The target was prefoldin subunit beta.

Target sequence: MEMDQETQAKIQELQSYEQNLQALLMQKQAFQMELSETENALKEITSSNEDVFKIVGNIMIKSDKNKIEEDLRKKKDLMDLRLKSIEKQEADLAKQADELKKEVMKKIK

Starting nanobody, numbered sequentially along the chain: QVQLQESGGGLVQPGGSLRLSCAASGSLLSFEIFGWYRQPPGKQREWVATIGRHGSTAYADSVKGRFAISRDNAKNTVYLQMNDLKPEDTAVYYCNAADFFSDSWGQGTQVTVSS

Predicted structure:
């Protein structure tokens, strides 16, 4: 039995929403991993009196601890904002998918 | 903001192959994730494949085993190898790059699979 054309299109749209949600989850995971690395670096730099070095090319250079810490905090703040933006996109898309799913379920016994 | 340019689209018969390229105007190492998306006629854009900074990949179920995403950091290019193409793969294919500050999208390349 053929489903009506409008319902078939909504099912295909729902599949696209679900694929796009998977893409957002992959993006979120990649950014969360980078944030975790940044937080670990901040923890190490703030809990240690040891000198700080950074790698430029294949050379290790002694660096200003306060400037490195400041740069890491700015990076962390931007990462937090980006992750919140991704979470909002994820929530909005999930809401749209759920609403469409309810519409489809009404038309199917 | 990086500029992305897709190429390699075209007309192909079912079962055929195409390789899409996405050339970036800057280093690929500046981005956490690259992706390929497609927009079939009359439908919303949908995710196809993703490759991370360290080479990890993921694919939509509809293309697993047929498509392969890869990257060449020296050429600042991401690729999508498409094998065993089907009529439902007909779409405009878009490249996407994301970092913590922005998303960048290409203008798209048309892929048409028709007998």
């Amino acid at each position: 039995m053929e489903m009506d054309q409008e319902t078939q299109a909504k099912i295909q749209e729902l599949q696209s929403y679900e694929q796009n949600l998977q893409a957002l989850l992959m993006q979120k995971q990649a950014f969360q991993m980078e944030l975790s690395e940044t937080e670990n670096a901040l923890k190490e730099i703030t809990s240690s009196n040891e000198d700080v070095f950074k790698i430029v090319g294949n050379i290790m250079i002694k660096s200003d601890k306060n400037k490195i810490e400041e740069d890491l905090r700015k990076k962390k703040d931007l990462m937090d904002l980006r992750l919140k933006s991704i979470e909002k996109q994820e929530a909005d898309l999930a809401k749209q998918a759920d609403e469409l799913k309810k519409e489809v379920m009404k038309k199917i016994k | 903001q990086v500029q992305l340019q897709e190429s390699g689209g075209g007309l192909v018969q079912p079962g055929g192959s195409l390789r899409l390229s996405c050339a970036a105007s800057g280093s690929l190492l500046s981005f956490e994730i690259f992706g390929w998306y497609r927009q079939p006629p009359g439908k919303q854009r949908e995710w196809v494949a993703t490759i991370g900074r360290h080479g990890s990949t993921a694919y939509a179920d509809s293309v697993k085993g047929r498509f392969a995403i890869s990257r060449d950091n020296a050429k600042n290019t991401v690729y999508l190898q498409m094998n065993d193409l089907k009529p439902e793969d007909t779409a405009v294919y878009y490249c996407n790059a994301a970092d913590f500050f922005s998303d960048s999208w290409g203008q798209g390349t048309q892929v048409t699979v028709s007998s």

All structures and binding outcomes here were computer predictions, not measurements.

The first variant had valine in place of Phe101 and proline in place of Asp103, both in the nanobody's CDR3. Phe101 had rested against the target's Leu78, and Asp103 had formed a salt bridge with its Arg82. The predicted interaction suffered badly, and no reliable binding pose emerged. Proline cannot pair with arginine and also constrains the backbone, either of which may have hurt.

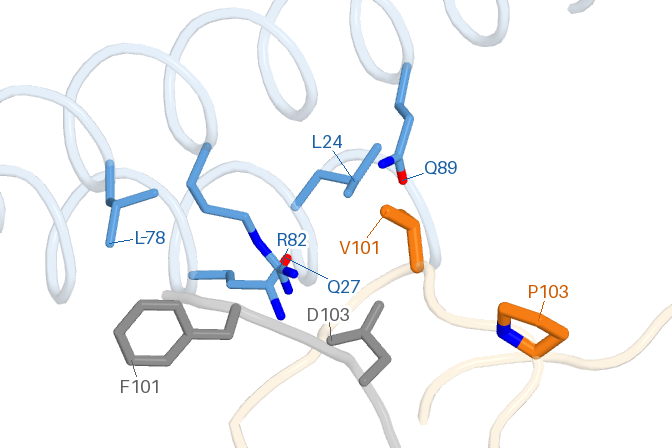
Valine at 101 and proline at 103 are overlaid on the parent pose near target Leu78 and Arg82, with old side chains gray, new ones orange and target residues blue. These views use one predicted model apiece and draw its polar contacts as dashes; the text goes by what most predictions agree on, which may be fewer bonds.

Next came methionine in place of Asp99, asparagine in place of Phe100 and glutamine in place of Asp103. Asp99's backbone had hydrogen-bonded to target Arg82, Asp103's partner, while Phe100 had touched target Phe31, Glu34 and Met79. The computed verdict was sharply reduced binding. The complex could not be modelled with confidence, perhaps because a hydrophobic contact and a charge pair were removed together.

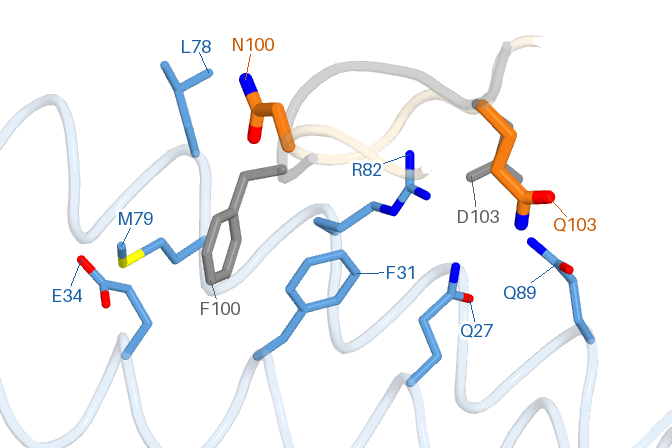
Asparagine at 100 and glutamine at 103 are overlaid near target Phe31, Met79 and Arg82.

Another variant combined tyrosine in place of Glu32, phenylalanine in place of His54 and glycine in place of Asp99. In CDR1, Glu32 had lain against the target's Phe31 and like-charged Glu34, whereas His54 in CDR2 had no consistent partner. Calculations indicated that this set strongly disfavored complex formation. No dependable pose resulted; a bulky ring at 32 or a floppier CDR3 could have been responsible.

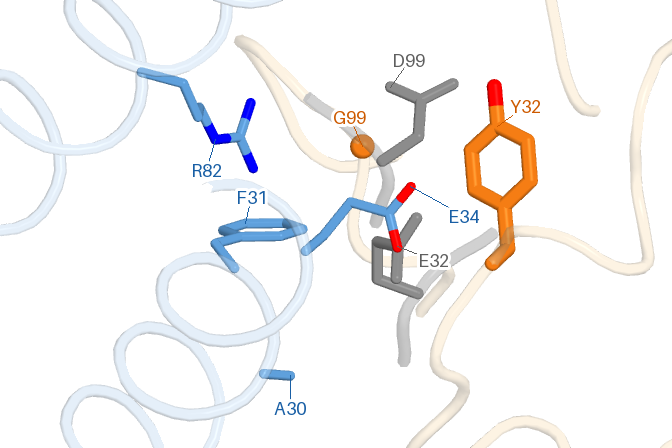
Tyrosine at 32 and glycine at 99 are overlaid near target Phe31, Glu34 and Arg82.

Glycine in place of Phe100 and tyrosine in place of Phe101 altered the rings that had met target Met79 and Leu78, respectively. The modelled interaction suffered greatly, and the nanobody's placement became uncertain. Glycine probably left nothing to cover the hydrophobic surface around Met79.

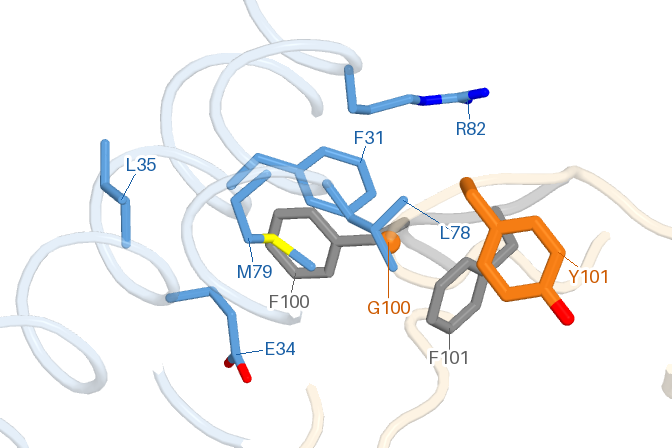
Glycine at 100 and tyrosine at 101 appear with target Phe31, Leu78 and Met79.

Glutamate in place of Phe101, valine in place of Ser102 and asparagine in place of Asp103 followed. Between the contact with target Leu78 and the salt bridge, Ser102 had only grazed target Arg82. The predicted verdict was reduced binding, with no convincing pose. Asparagine resembles aspartate but lacks its charge, which made the salt bridge one suspect.

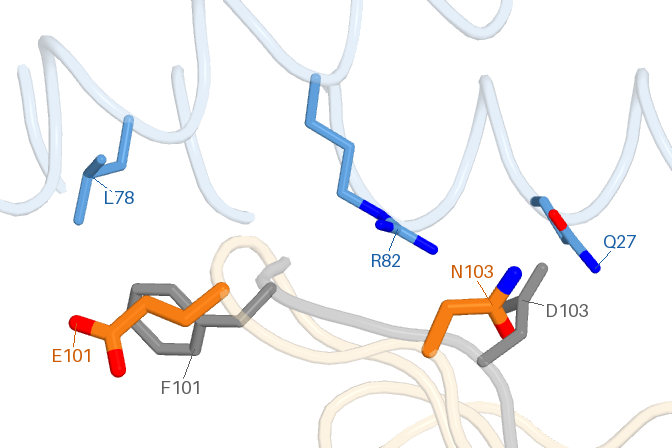
Glutamate at 101 and asparagine at 103 appear with target Gln27, Leu78 and Arg82.

The next variant carried phenylalanine in place of Ile33 and tryptophan in place of Phe100. Ile33, in CDR1, had sat against target Met26 and Gln27, and Phe100 against the patch around target Phe31. Calculations indicated that the pair heavily disfavored complex formation. There was no trustworthy pose to inspect, but both side chains grew, so crowding was plausible.

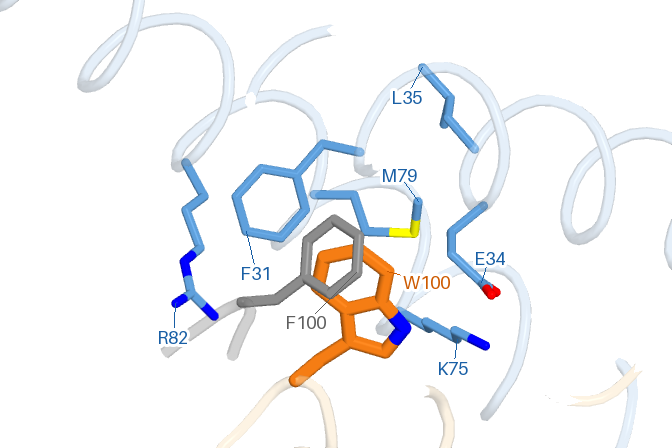
Tryptophan at 100 appears with target Phe31, Glu34 and Met79.

Glutamate in place of Leu29 was paired with serine in place of Asp99. Leu29, in CDR1, had made no lasting target contact, and Asp99 had reached target Arg82 through its backbone. The predicted interaction benefited, and this became the parent sequence. Ser99 kept the backbone hydrogen bond and Glu29 found no steady partner, so the contacts did not explain the gain.

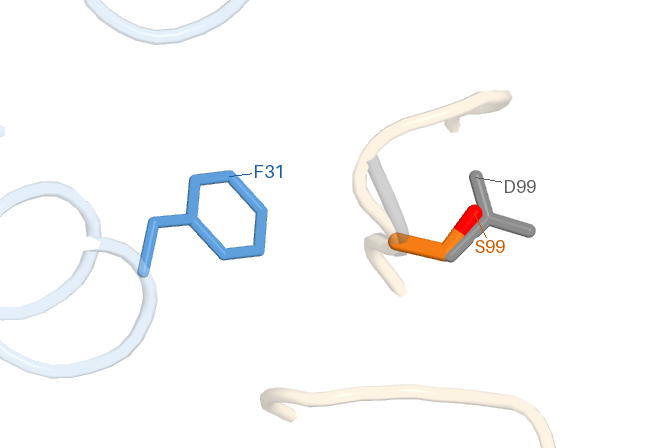
Serine at 99 appears with target Phe31.

Onto that parent went tryptophan in place of Glu32 and serine in place of Ile33. Glu32 had faced target Phe31 and Glu34, while Ile33 had covered target Met26, Gln27 and Ala30. The computed verdict was greatly reduced binding, without a well-defined complex. Tryptophan may have been too large, or serine too small and polar to replace isoleucine's packing.

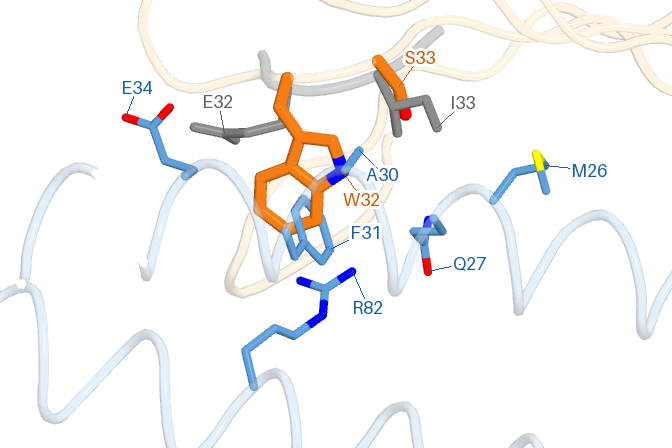
Tryptophan at 32 and serine at 33 are overlaid near target Met26, Ala30 and Phe31.

Leucine in place of Glu32 and valine in place of Phe100 changed two residues that had both touched target Phe31 and Glu34, with Phe100 also reaching Met79 and Arg82. Calculations indicated that these replacements favored complex formation, and both entered the parent sequence. Leu32 kept its predecessor's neighbors, while Val100 settled against target Lys75 and Met79. The nanobody's Trp47 also picked up target Met26, and its Ala98 regained a contact with target Phe31. A modestly sized nonpolar residue at 32 may have relieved repulsion from Glu34 without crowding, although neither replacement was tested alone.

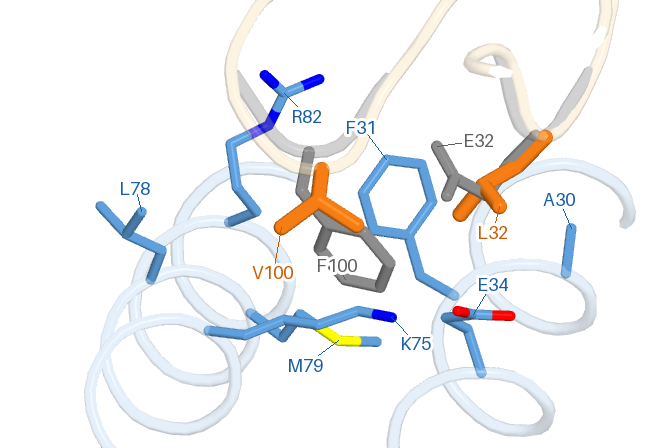
Leucine at 32 and valine at 100 appear with target Phe31, Glu34, Lys75 and Met79.

Then came phenylalanine in place of Leu32 and aspartate in place of Arg53. Both old residues had contacted target Glu34, with Arg53 forming a salt bridge from CDR2. The modelled interaction suffered severely, and no credible pose remained. Reversing the charge likely turned attraction into repulsion, and the ring at 32 may have fitted poorly.

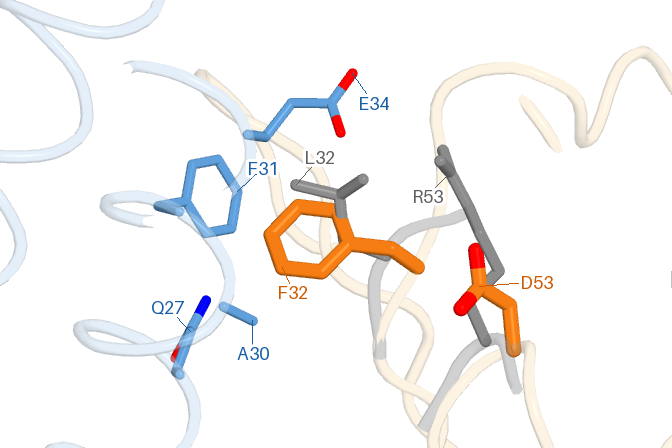
Phenylalanine at 32 and aspartate at 53 are overlaid near target Phe31 and Glu34.

Valine in place of Arg53 and phenylalanine in place of Ser99 changed partners of target Glu34 and Arg82, respectively. The predicted verdict was much weaker binding. Phe99 preserved the backbone hydrogen bond, but Val53 had no stable contact with the target. That pointed toward the missing salt bridge, without excluding a cost from bulk at 99.

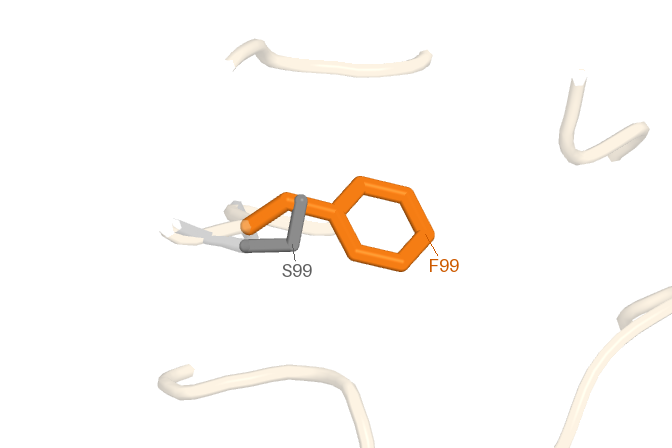
Phenylalanine at 99 appears with no target residue near enough to draw.

Aspartate in place of Thr50 came with glycine in place of Ser102. Thr50, in CDR2, had leaned on target Met26, and Ser102 had brushed target Arg82. Calculations indicated that the pair strongly disfavored complex formation, leaving the pose unresolved. Burying a charge against methionine would probably be costly, and glycine may have loosened CDR3.

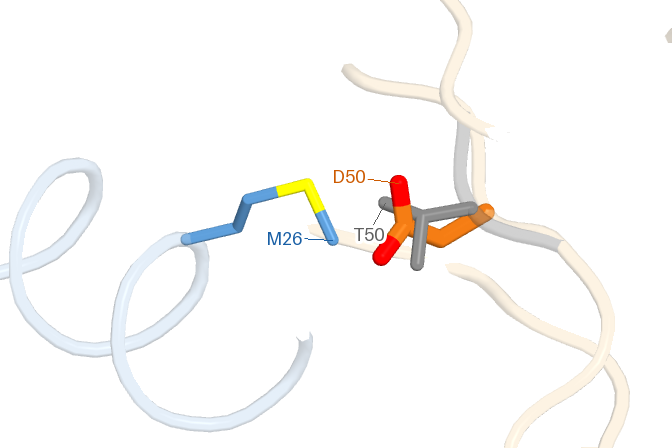
Aspartate at 50 is overlaid near target Met26.

Tyrosine in place of Leu32 and proline in place of Asp103 revisited the packing against target Phe31 and Glu34 and the bridge to target Arg82. The predicted interaction suffered heavily, with no reliable structure. Each new residue had appeared in an earlier unfavorable variant, consistent with excess bulk at 32, a need for the acid at 103, or both.

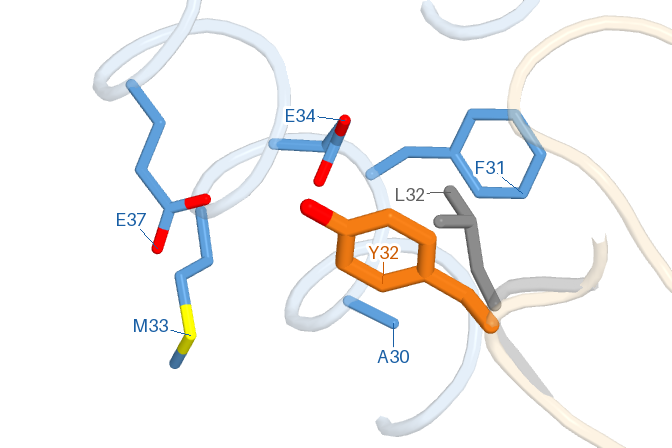
Tyrosine at 32 is overlaid near target Ala30, Phe31 and Glu34.

Another variant had leucine in place of Ile33, valine in place of Ala98 and glutamate in place of Phe101. On the target, Ile33 had touched Met26, Gln27 and Ala30, Ala98 had touched Phe31, and Phe101 had touched Leu78. The computed verdict was improved binding, and all three joined the parent sequence. Leu33 retained Gln27 and Ala30, Val98 stayed on Phe31, and Glu101 only skimmed target Leu78 and Arg82. The aliphatic residues may have fitted more snugly, though the credit could not be divided. The ring at 101 was evidently dispensable in this setting.

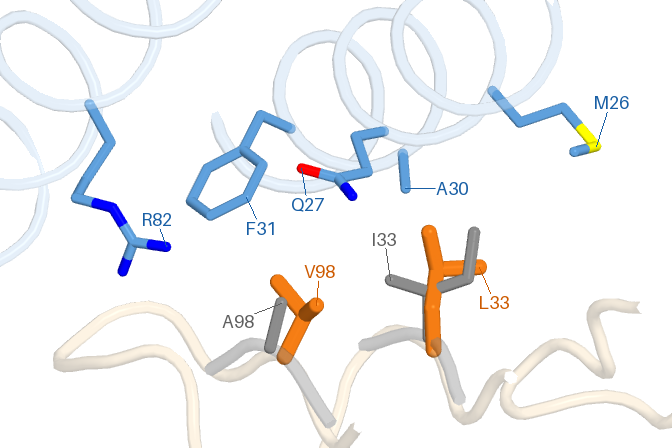
Leucine at 33 and valine at 98 appear with target Gln27, Ala30 and Phe31.

Arginine in place of Leu32, arginine in place of Ser99 and threonine in place of Val100 came next. Leu32 had covered target Ala30, Phe31 and Glu34, and Val100 target Lys75, Leu78 and Met79, while the backbones at 99 and 100 had bonded to target Arg82. Calculations indicated that this set greatly disfavored complex formation. No clear pose formed, possibly because two nonpolar contacts turned polar and a positive charge arrived near Arg82.

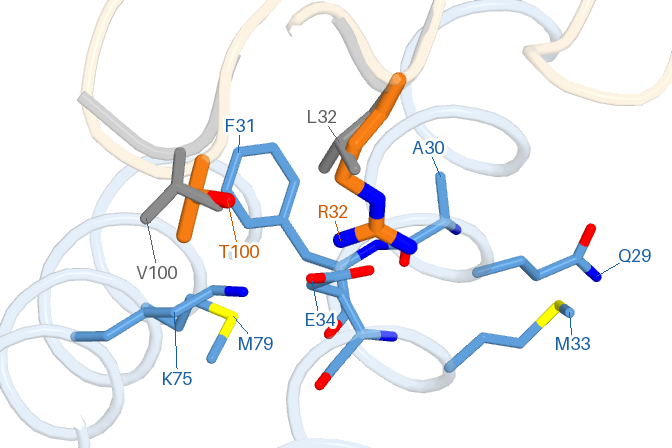
Arginine at 32 and threonine at 100 are overlaid near target Phe31, Glu34 and Met79.

Arginine in place of Ala58 was combined with serine in place of Asp103. Ala58, in CDR2, had nestled against target Met26, and Asp103 had still paired with target Arg82. The modelled interaction suffered badly, and the binding geometry was uncertain. Arginine may not have fitted beside Met26, and serine could not supply a salt bridge.

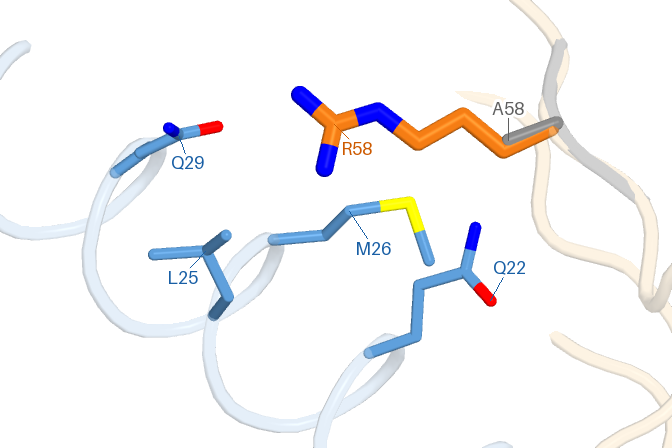
Arginine at 58 is overlaid near target Gln22, Leu25 and Met26.

The best design overall carried Glu29, Leu32, Leu33, Val98, Ser99, Val100 and Glu101, and was predicted to bind far better than the starting nanobody.

Its sequence: QVQLQESGGGLVQPGGSLRLSCAASGSLESFLLFGWYRQPPGKQREWVATIGRHGSTAYADSVKGRFAISRDNAKNTVYLQMNDLKPEDTAVYYCNAVSVESDSWGQGTQVTVSS

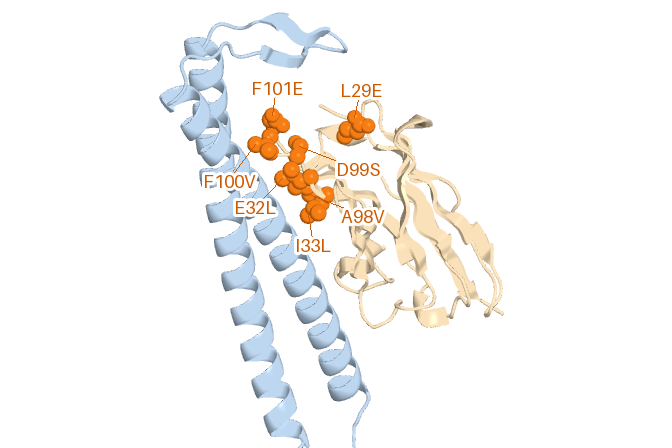
The final complex shows the target in pale blue and the nanobody in pale orange, with side chains that differ from the start as orange spheres.

For this target, the predictions favored moderately sized aliphatic side chains: nanobody Leu32, Leu33 and Val98 against the target's helical stretch from Gln27 to Glu34, and Val100 against its Lys75, Leu78 and Met79. They also favored keeping two salt bridges, Arg53 to target Glu34 and Asp103 to target Arg82, along with backbone hydrogen bonds from 99 and 100 to that arginine. Small, uncharged residues at 50 and 58 appeared to suit target Met26. Framework residues Lys43 through Trp47 and Ala60 contacted the target between Gln12 and Met26, but were never varied.

Because replacements always came in groups, preferences at single positions remained inferences. With that caveat, the predictions argued against aromatics or arginine at 32, phenylalanine or serine at 33, glycine, tryptophan or polar residues at 100, charges beside target Met26, and giving up either salt bridge.